# Reading side chains in an antibody designed against a DUF167 protein

The target is a DUF167 domain-containing protein from an unclassified Verrucomicrobium.

Target sequence: MGDDSVNVACKVTPNARRSEIIGWGADEQGRRVLLVKLAAPALEGKANKELVRFLAEWLGCAKGEVSLLRGDTSRTKLLQVPATAQERLQEV

Starting Fv, with VH and VL each numbered sequentially: VH: EVKLDETGGGLVQPGRPMKLSCVASGFNFSDSAMNWVRQSPEKGLEWVAQIYLIGGVPETYYSDSVKGRFTISRDDSKSSVYLQMNNLRVEDMGIYYCTGFDDNLLYWGQGTSVTVSS VL: DVVMTQTPLSLPVSLGDQASISCRSSQSSQKKVLSYLLRWYLQKPGQSPKVLIYKVSERASGVPDRFSGSGSGTDFTLKISRVEAEDLGVYFCSQQTFPPLTFGGGTKLEIK

The predicted pose of the binder on its target:
């Protein structure tokens, strides 16, 4: 529990006019996911790169502190972010 | 066959603790988001708490009415989920259900009754 | 929290009647990107709720086709084309699209 990182599940919608945090939603089981629109196409890893870039910007941390753990080809993605992000995520 | 069996309910005085247990079988427990939901005549069905694993690590969430008093936990080796209820209030009384998820369906146990009375 | 409002609270019927139950949410999925995790349950006397419909309109395994769900936005409906005795009890809707999981107040389907 004293780790310097935490995991966050995101559900992404590509091809948006702008990248934005929509809020908290749920997956099929009701597990909490951060709903994110991305200004990037859903091909060749472009959505994944935009997700990492946008979350780092939104959280105020370096891109290298945000990593995609799972979901390279899925709209539901698991990311690792700094533990300091937890307050920002709770405020959404 | 999915089964969820709640135990641990009963009569308890206000301010006292109680621990509920739920034993699950017939589905992939580790992949399932588990919940406690309670039912009372006054408030109907109310979600209480949720637990699931992300990368083997538990994530927990609580309704505002129970935060700081209740703790949900799980023991995957026993396919069990628990609800530790501290500082119980009269408004906490009701039937407590354990729920689990399998193949798009939300399954419910039979419930265990919690009565909070002096 | 999303409030789910069910109407009617009580629905008296004769066996063989058509029945219709409404569930209205205080929030809408504003865009098609969000799937609505709307479920309908039947709770028979002395029993726990059992799912009938998930994802607005999908019947759970073993649920007869006289049950149908529909709706979008904020308005959802469960219909029973020909009520049978086994259908009597309290019907609940729930949503989980926007945490936390919330339930409607219930609709009691009962004999006139």
């Amino acid at each position: 529990m004293g780790d310097d990182s935490v995991n966050v599940a995101c559900k992404v919608t590509p091809n948006a006019r702008r990248s934005e945090i929509i809020g908290w939603g749920a997956d099929e089981q009701g597990r909490r996911v951060l709903l994110v629109k991305l200004a990037a196409p859903a091909l060749e890893g472009k959505a994944n790169k935009e997700l990492v870039r946008f979350l780092a910007e939104w959280l105020g941390c370096a891109k290298g502190e945000v990593s995609l753990l799972r979901g390279d080809t899925s709209r539901t993605k698991l990311l690792q972010v700094p533990a300091t992000a937890q307050e920002r995520l709770q405020e959404v | 066959e999915v089964k969820l069996d709640e135990t641990g309910g009963g009569l308890v005085q206000p301010g006292r603790p109680m621990k509920l247990s739920c034993v699950a079988s017939g589905f992939n427990f580790s992949d399932s988001a588990m919940n406690w939901v309670r039912q009372s005549p006054e408030k109907g069905l109310e979600w209480v708490a949720q637990i699931y694993l992300i990368g083997g690590v538990p994530e927990t969430y609580y309704s505002d009415s129970v935060k700081g008093r209740f703790t949900i936990s799980r023991d995957d080796s026993k396919s069990s989920v628990y609800l530790q209820m501290n500082n119980l209030r009269v408004e906490d009384m009701g039937i407590y259900y354990c729920t689990g998820f399998d193949d798009n369906l939300l399954y419910w146990g039979q419930g265990t009754s919690v009565t909070v009375s002096s | 929290d999303v409030v789910m409002t069910q109407t009617p609270l009580s629905l008296p019927v004769s066996l063989g009647d058509q029945a219709s139950i409404s569930c209205r949410s205080s929030q809408s999925s504003q865009k098609k990107v969000l799937s609505y995790l709307l479920r309908w349950y039947l709770q028979k006397p002395g029993q726990s709720p059992k799912v009938l419909i998930y994802k607005v309109s999908e019947r759970a395994s073993g649920v007869p086709d006289r049950f149908s769900g529909s709706g979008s936005g904020t308005d959802f409906t469960l219909k029973i084309s020909r009520v049978e005795a086994e259908d009597l009890g309290v019907y609940f809707c729930s949503q989980q699209t926007f945490p936390p999981l919330t339930f409607g107040g219930g609709t009691k389907l009962e004999i006139k």

Every structure and every change in binding described here comes from computation, not from experiment.

## 1. VH position 33

What happens with A to I at VH position 33, in CDR-H1?

Result: The replacement is predicted to be severely damaging, so the starting design remains the incumbent. VH A33 lies against target R31, and its backbone hydrogen-bonds to target Q29. The mutant cannot be placed reliably on the target; the branched isoleucine may be too bulky for such a close approach.

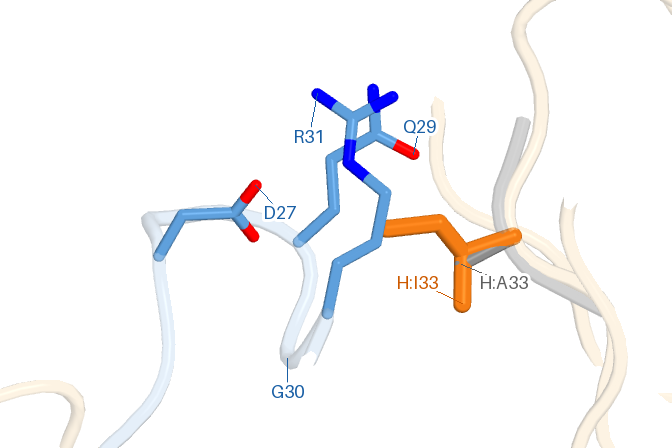
A to I at VH position 33, overlaid on the incumbent's pose near target Q29, G30 and R31, with the old side chain gray, the new one orange and target residues blue. These views use one predicted model apiece and draw its polar contacts as dashes; the discussion ignores those that don't recur across predictions.

## 2. VH positions 33, 52 and 54

How does VH fare with A to G at position 33, Y to N at position 52 and I to E at position 54?

Result: It ranks far worse and is set aside. In the incumbent's CDR-H2, Y52 rests on target R31 and hydrogen-bonds to the target R32 backbone, while I54 meets target L78. All three replacements remove nonpolar surface, a plausible cost, but without a dependable model of the complex none can be singled out.

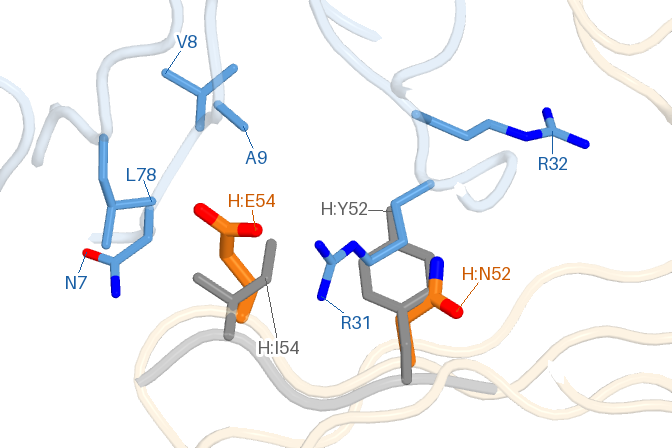
Y to N at VH position 52 and I to E at position 54, overlaid on the incumbent's pose near target R31, R32 and L78.

## 3. VH position 54

What about I to M at VH position 54?

Result: This is predicted to be harmless but no improvement, and the incumbent stays. Methionine keeps the contact with target L78, reaches target A9 and makes a backbone hydrogen bond to target N7. A flexible hydrophobic chain apparently serves about as well as isoleucine.

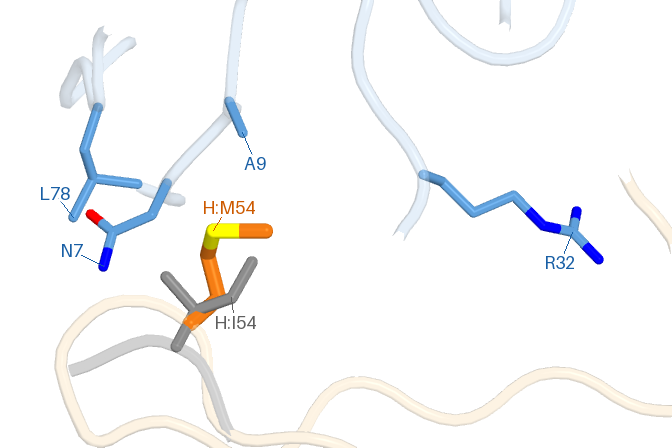
I to M at VH position 54, with target N7, A9 and L78.

## 4. VH position 55

Does G to D at VH position 55, in CDR-H2, change anything?

Result: The replacement is predicted to be tolerated, ranking about level, and is not kept. Glycine has no lasting contact here, whereas aspartate lies against target R70 and hydrogen-bonds to the target G71 backbone, with its own backbone bonding to R70. However, VL L37 and P99 leave target A26, and VL R39 loses its bond to target E28. Gains and losses may cancel.

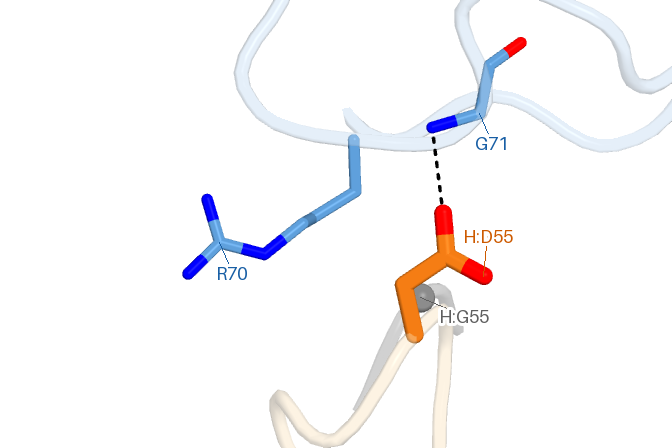
G to D at VH position 55 near target R70 and G71, with the earlier binder overlaid on the mutant's pose.

## 5. VH position 52, VL positions 33 and 98

What comes of Y to Q at VH position 52, V to Y at VL position 33 and F to D at VL position 98?

Result: The mutant ranks better and becomes the incumbent, carrying all three replacements forward. VH Q52 retains tyrosine's contact with target R31 and its bond to the R32 backbone, and also lies against R32. VL position 33, in CDR-L1, has no persistent contact before or after, and VL position 98, in CDR-L3, still only grazes target W24.

The pose shifts. VH D31 gives up its bonds to target Q29 and R31, VH A33 now pairs backbone to backbone with Q29 and touches G30, and the VH L53 backbone bonds to R31. The slimmer glutamine may allow this reseating, but credit belongs to the set.

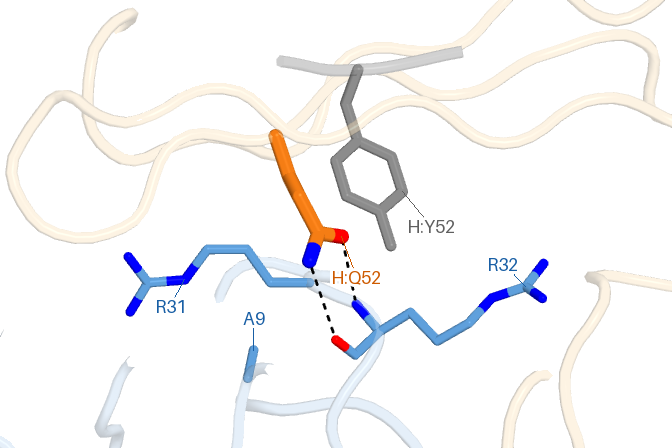
Y to Q at VH position 52, with target A9, R31 and R32.

## 6. VL position 56

How much does V to A at VL position 56, in CDR-L2, matter?

Result: It is expected to reduce affinity sharply, so valine stays. Neither residue holds a contact with the target, although VL P99 loses touch with target G25. The contacts hardly explain a loss this large; valine may support the antibody's own loops.

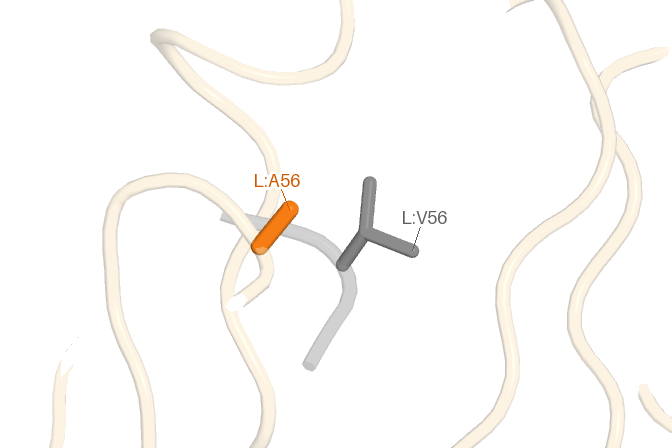
V to A at VL position 56, with no target residue near enough to be shown.

## 7. VH positions 54 and 101, VL position 99

What follows from I to L at VH position 54, F to L at VH position 101 and P to L at VL position 99?

Result: The combination scores far below the incumbent and is dropped. VH I54 touches target A9, R31, T76 and L78; leucine keeps only L78 and turns toward N7. In CDR-H3, L101 preserves phenylalanine's contacts with target Q29 and G30. In CDR-L3, L99 keeps target R32 but loses proline's contacts with W24 and G25. Hydrogen bonds are both gained and lost elsewhere. The poorer fit at 54 and 99 suggests that shape matters as well as hydrophobicity, though neither is isolated.

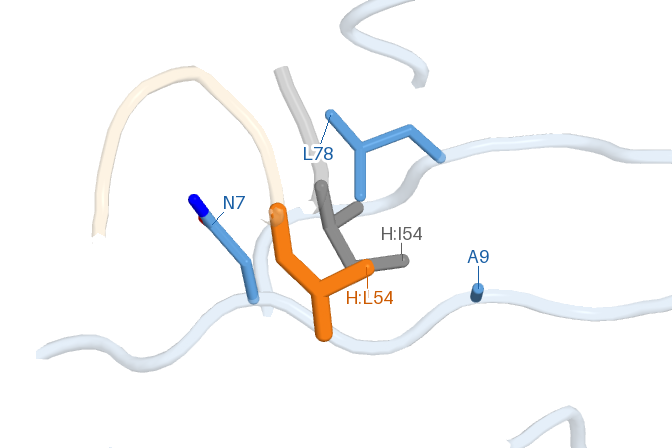
I to L at VH position 54 near target N7, A9 and L78, with the earlier binder overlaid on the mutant's pose.

## 8. VH positions 33, 102 and 104

How does VH respond to A to G at position 33, D to Y at position 102 and N to G at position 104?

Result: A large drop in affinity is predicted, and the incumbent stands. VH A33 sits against target G30 and R31. In CDR-H3, D102 brushes target E28 and Q29, while N104 rests on E28 and pairs with its backbone. No trustworthy pose emerges for the mutant. The glycines might loosen loops that bind through their main chains, but the tyrosine could also be responsible.

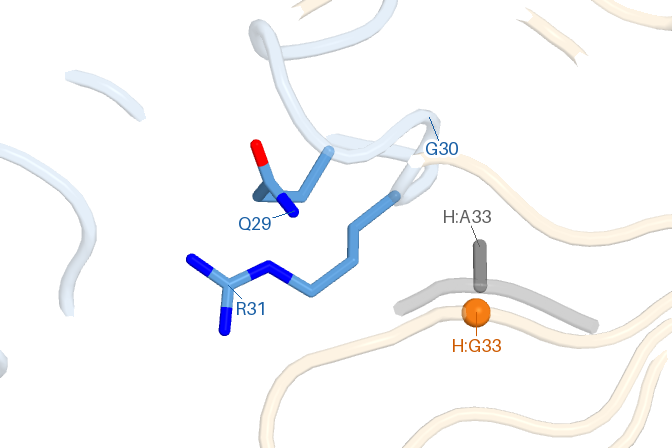
A to G at VH position 33, overlaid on the incumbent's pose near target Q29, G30 and R31.

## 9. VH position 54

What does I to W at VH position 54 do?

Result: The replacement is predicted to be very harmful and is not retained. Tryptophan touches the same target residues as isoleucine: A9, R31, T76 and L78. Nearby VH V57, however, loses target R70 and L78. The large ring probably pushes that part of CDR-H2 away, a problem not seen with the slender methionine.

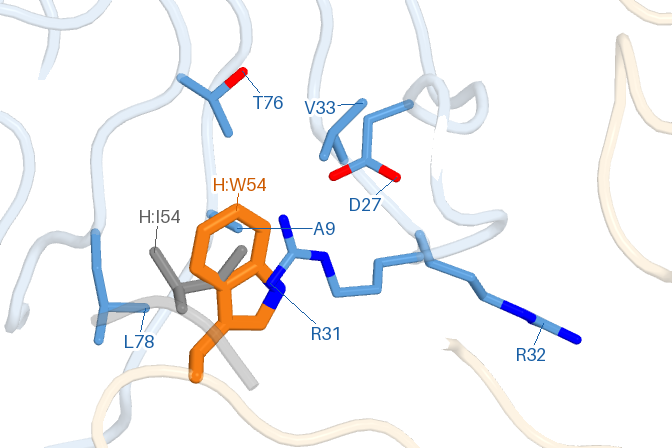
I to W at VH position 54, with target A9, R31, T76 and L78.

## 10. VH positions 32 and 54, VL position 99

Where do S to H at VH position 32, I to L at VH position 54 and P to S at VL position 99 leave the design?

Result: It ranks far worse, and the incumbent is unchanged. VH S32, in CDR-H1, only skims target Q29, whereas VH I54 and VL P99 both make substantial contacts. The mutant's placement is too uncertain to interpret. As in mutant 7, isoleucine and proline are removed together, so their importance is suggested but cannot be separated.

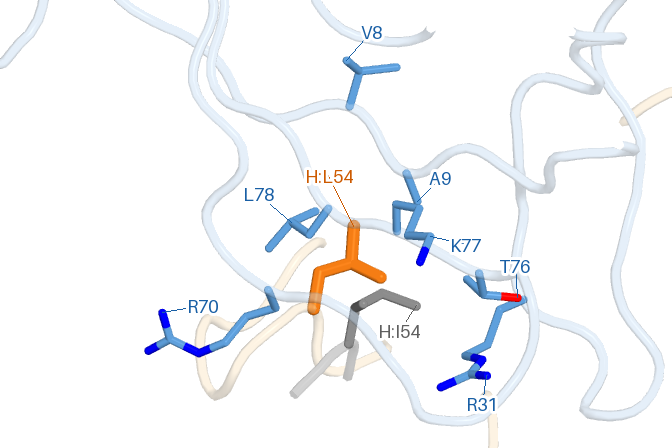
I to L at VH position 54, overlaid on the incumbent's pose near target A9, R31, T76 and L78.

## 11. VH positions 53 and 103, VL position 35

What is the effect of L to I at VH position 53, D to S at VH position 103 and S to N at VL position 35?

Result: This mutant scores below the incumbent and is discarded. VH position 53 keeps its backbone bond to target R31, and VL position 35, in CDR-L1, stays clear of the target. At VH position 103, a backbone bond to target Q29 gives way to one with the E28 backbone. That exchange does not clearly account for the decline.

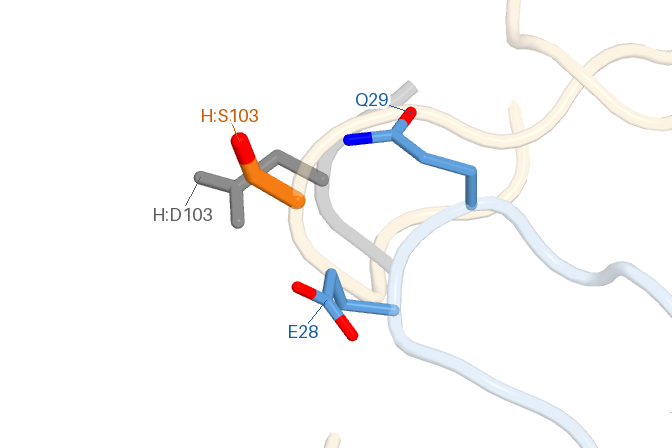
D to S at VH position 103, with target E28 and Q29.

## 12. VH positions 54 and 55, VL position 98

What happens with I to W at VH position 54, G to W at VH position 55 and D to V at VL position 98?

Result: Together they are predicted to be highly damaging, and none is kept. VH W55 spreads over target R70, G71, S74, T76 and L78, but glycine's backbone bond to R70 disappears. VH W54 loses target L78, VH V57 loses R70, and VL V98 no longer grazes target W24. Since W54 alone already ranks far worse, the other replacements cannot be judged here.

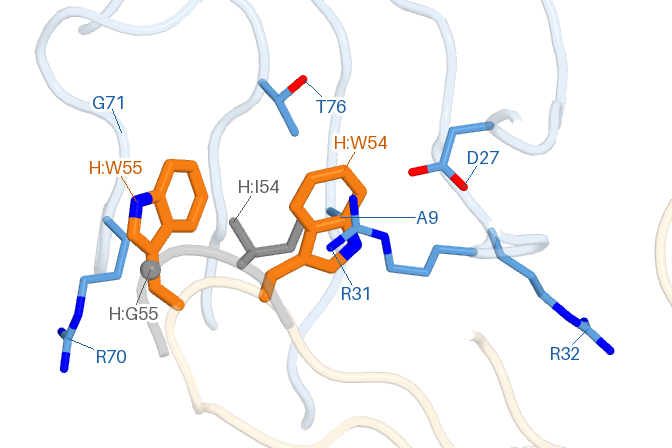
I to W at VH position 54 and G to W at position 55, with target A9, R31, R70, G71 and T76.

## 13. VH position 53

How does L to T at VH position 53, in CDR-H2, compare?

Result: The replacement is predicted to be helpful, and this mutant becomes the incumbent. Both residues bond to target R31 through their backbone, so the contacts offer no explanation. A smaller, polar side chain may suit the loop better than leucine or isoleucine, though isoleucine is seen only in combination.

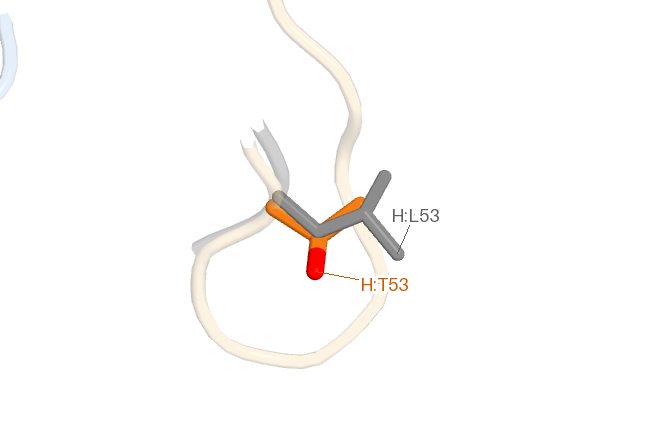
L to T at VH position 53, with no target residue close enough to appear.

## 14. VH positions 32, 52 and 55

How does VH do with S to H at position 32, Q to Y at position 52 and G to W at position 55?

Result: The mutant is expected to have much lower affinity, so the incumbent holds. VH H32, like serine, scarcely reaches target Q29. VH Y52 keeps its bond to the target R32 backbone but loses glutamine's close fit against that residue. VH W55 covers target R70, G71, T76, K77 and L78 in place of the backbone bond to R70. Meanwhile VH A33 loses its hold on target Q29 and R31, and VH I54 leaves T76. The combined bulk plausibly unseats the loops.

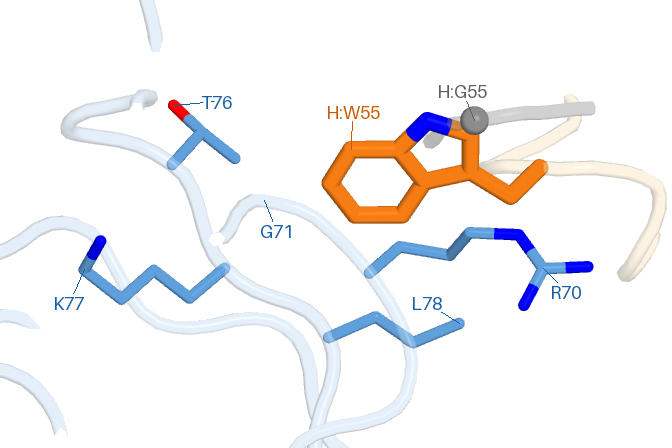
G to W at VH position 55, with target R70, G71, T76, K77 and L78.

## 15. VH position 57

What results from V to P at VH position 57, in CDR-H2?

Result: It ranks far worse, and valine remains. Valine lies against target R70 and L78, while proline merely brushes target N7. VH T53 also loses its bond to target R31, and VH A33 its backbone pairing with Q29 and its contact with G30. Proline's constrained backbone probably reshapes the loop and disturbs its neighbors.

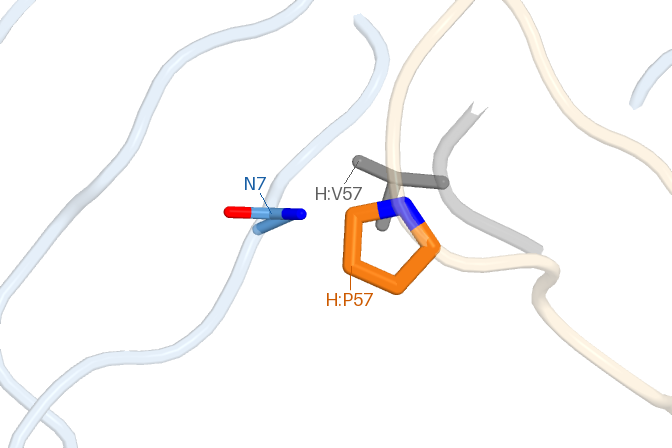
V to P at VH position 57 near target N7, with the earlier binder overlaid on the mutant's pose.

## The final design

The best design is mutant 13, which carries VH Q52 and T53 with VL Y33 and D98. It ranks far better than the start, and its interface is predicted with confidence.

Final sequence: VH: EVKLDETGGGLVQPGRPMKLSCVASGFNFSDSAMNWVRQSPEKGLEWVAQIQTIGGVPETYYSDSVKGRFTISRDDSKSSVYLQMNNLRVEDMGIYYCTGFDDNLLYWGQGTSVTVSS VL: DVVMTQTPLSLPVSLGDQASISCRSSQSSQKKYLSYLLRWYLQKPGQSPKVLIYKVSERASGVPDRFSGSGSGTDFTLKISRVEAEDLGVYFCSQQTDPPLTFGGGTKLEIK

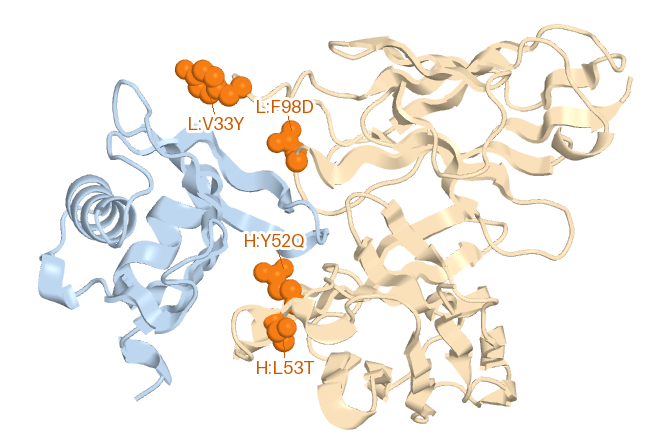
The final complex, with the target pale blue, the binder pale orange and side chains that differ from the start as orange spheres.

## What this target wants

The predictions favor a binder that grips target E28 to R32, largely through backbone hydrogen bonds. VH A33, Q50, Q52, T53 and F101 to N104 line this stretch, helped by VH Y61 and VL Q96. The preferred choices are a small alanine at VH 33, threonine at VH 53 and, within its set of replacements, glutamine at VH 52.

The target patch around A9, R70, T76 and L78 appears to want moderately sized hydrophobic side chains: isoleucine at VH 54, where methionine is tolerated in the starting design, and valine at VH 57. Between them, VH 55 accepts glycine or, in the starting design, aspartate. VL P99 covers target W24, G25 and R32, while VL K31, Y33 and L34 meet the surface around target I22, L35 and K37 in the final model.

The predictions argue against isoleucine at VH 33, tryptophan at VH 54, proline at VH 57 and alanine at VL 56, even though that last position lies away from the target. Glycine at VH 33, tryptophan at VH 55 and removal of VL P99 are also suspect, but only from combinations. Overall, they favor side chains that keep the loops seated over those that simply touch more of the target.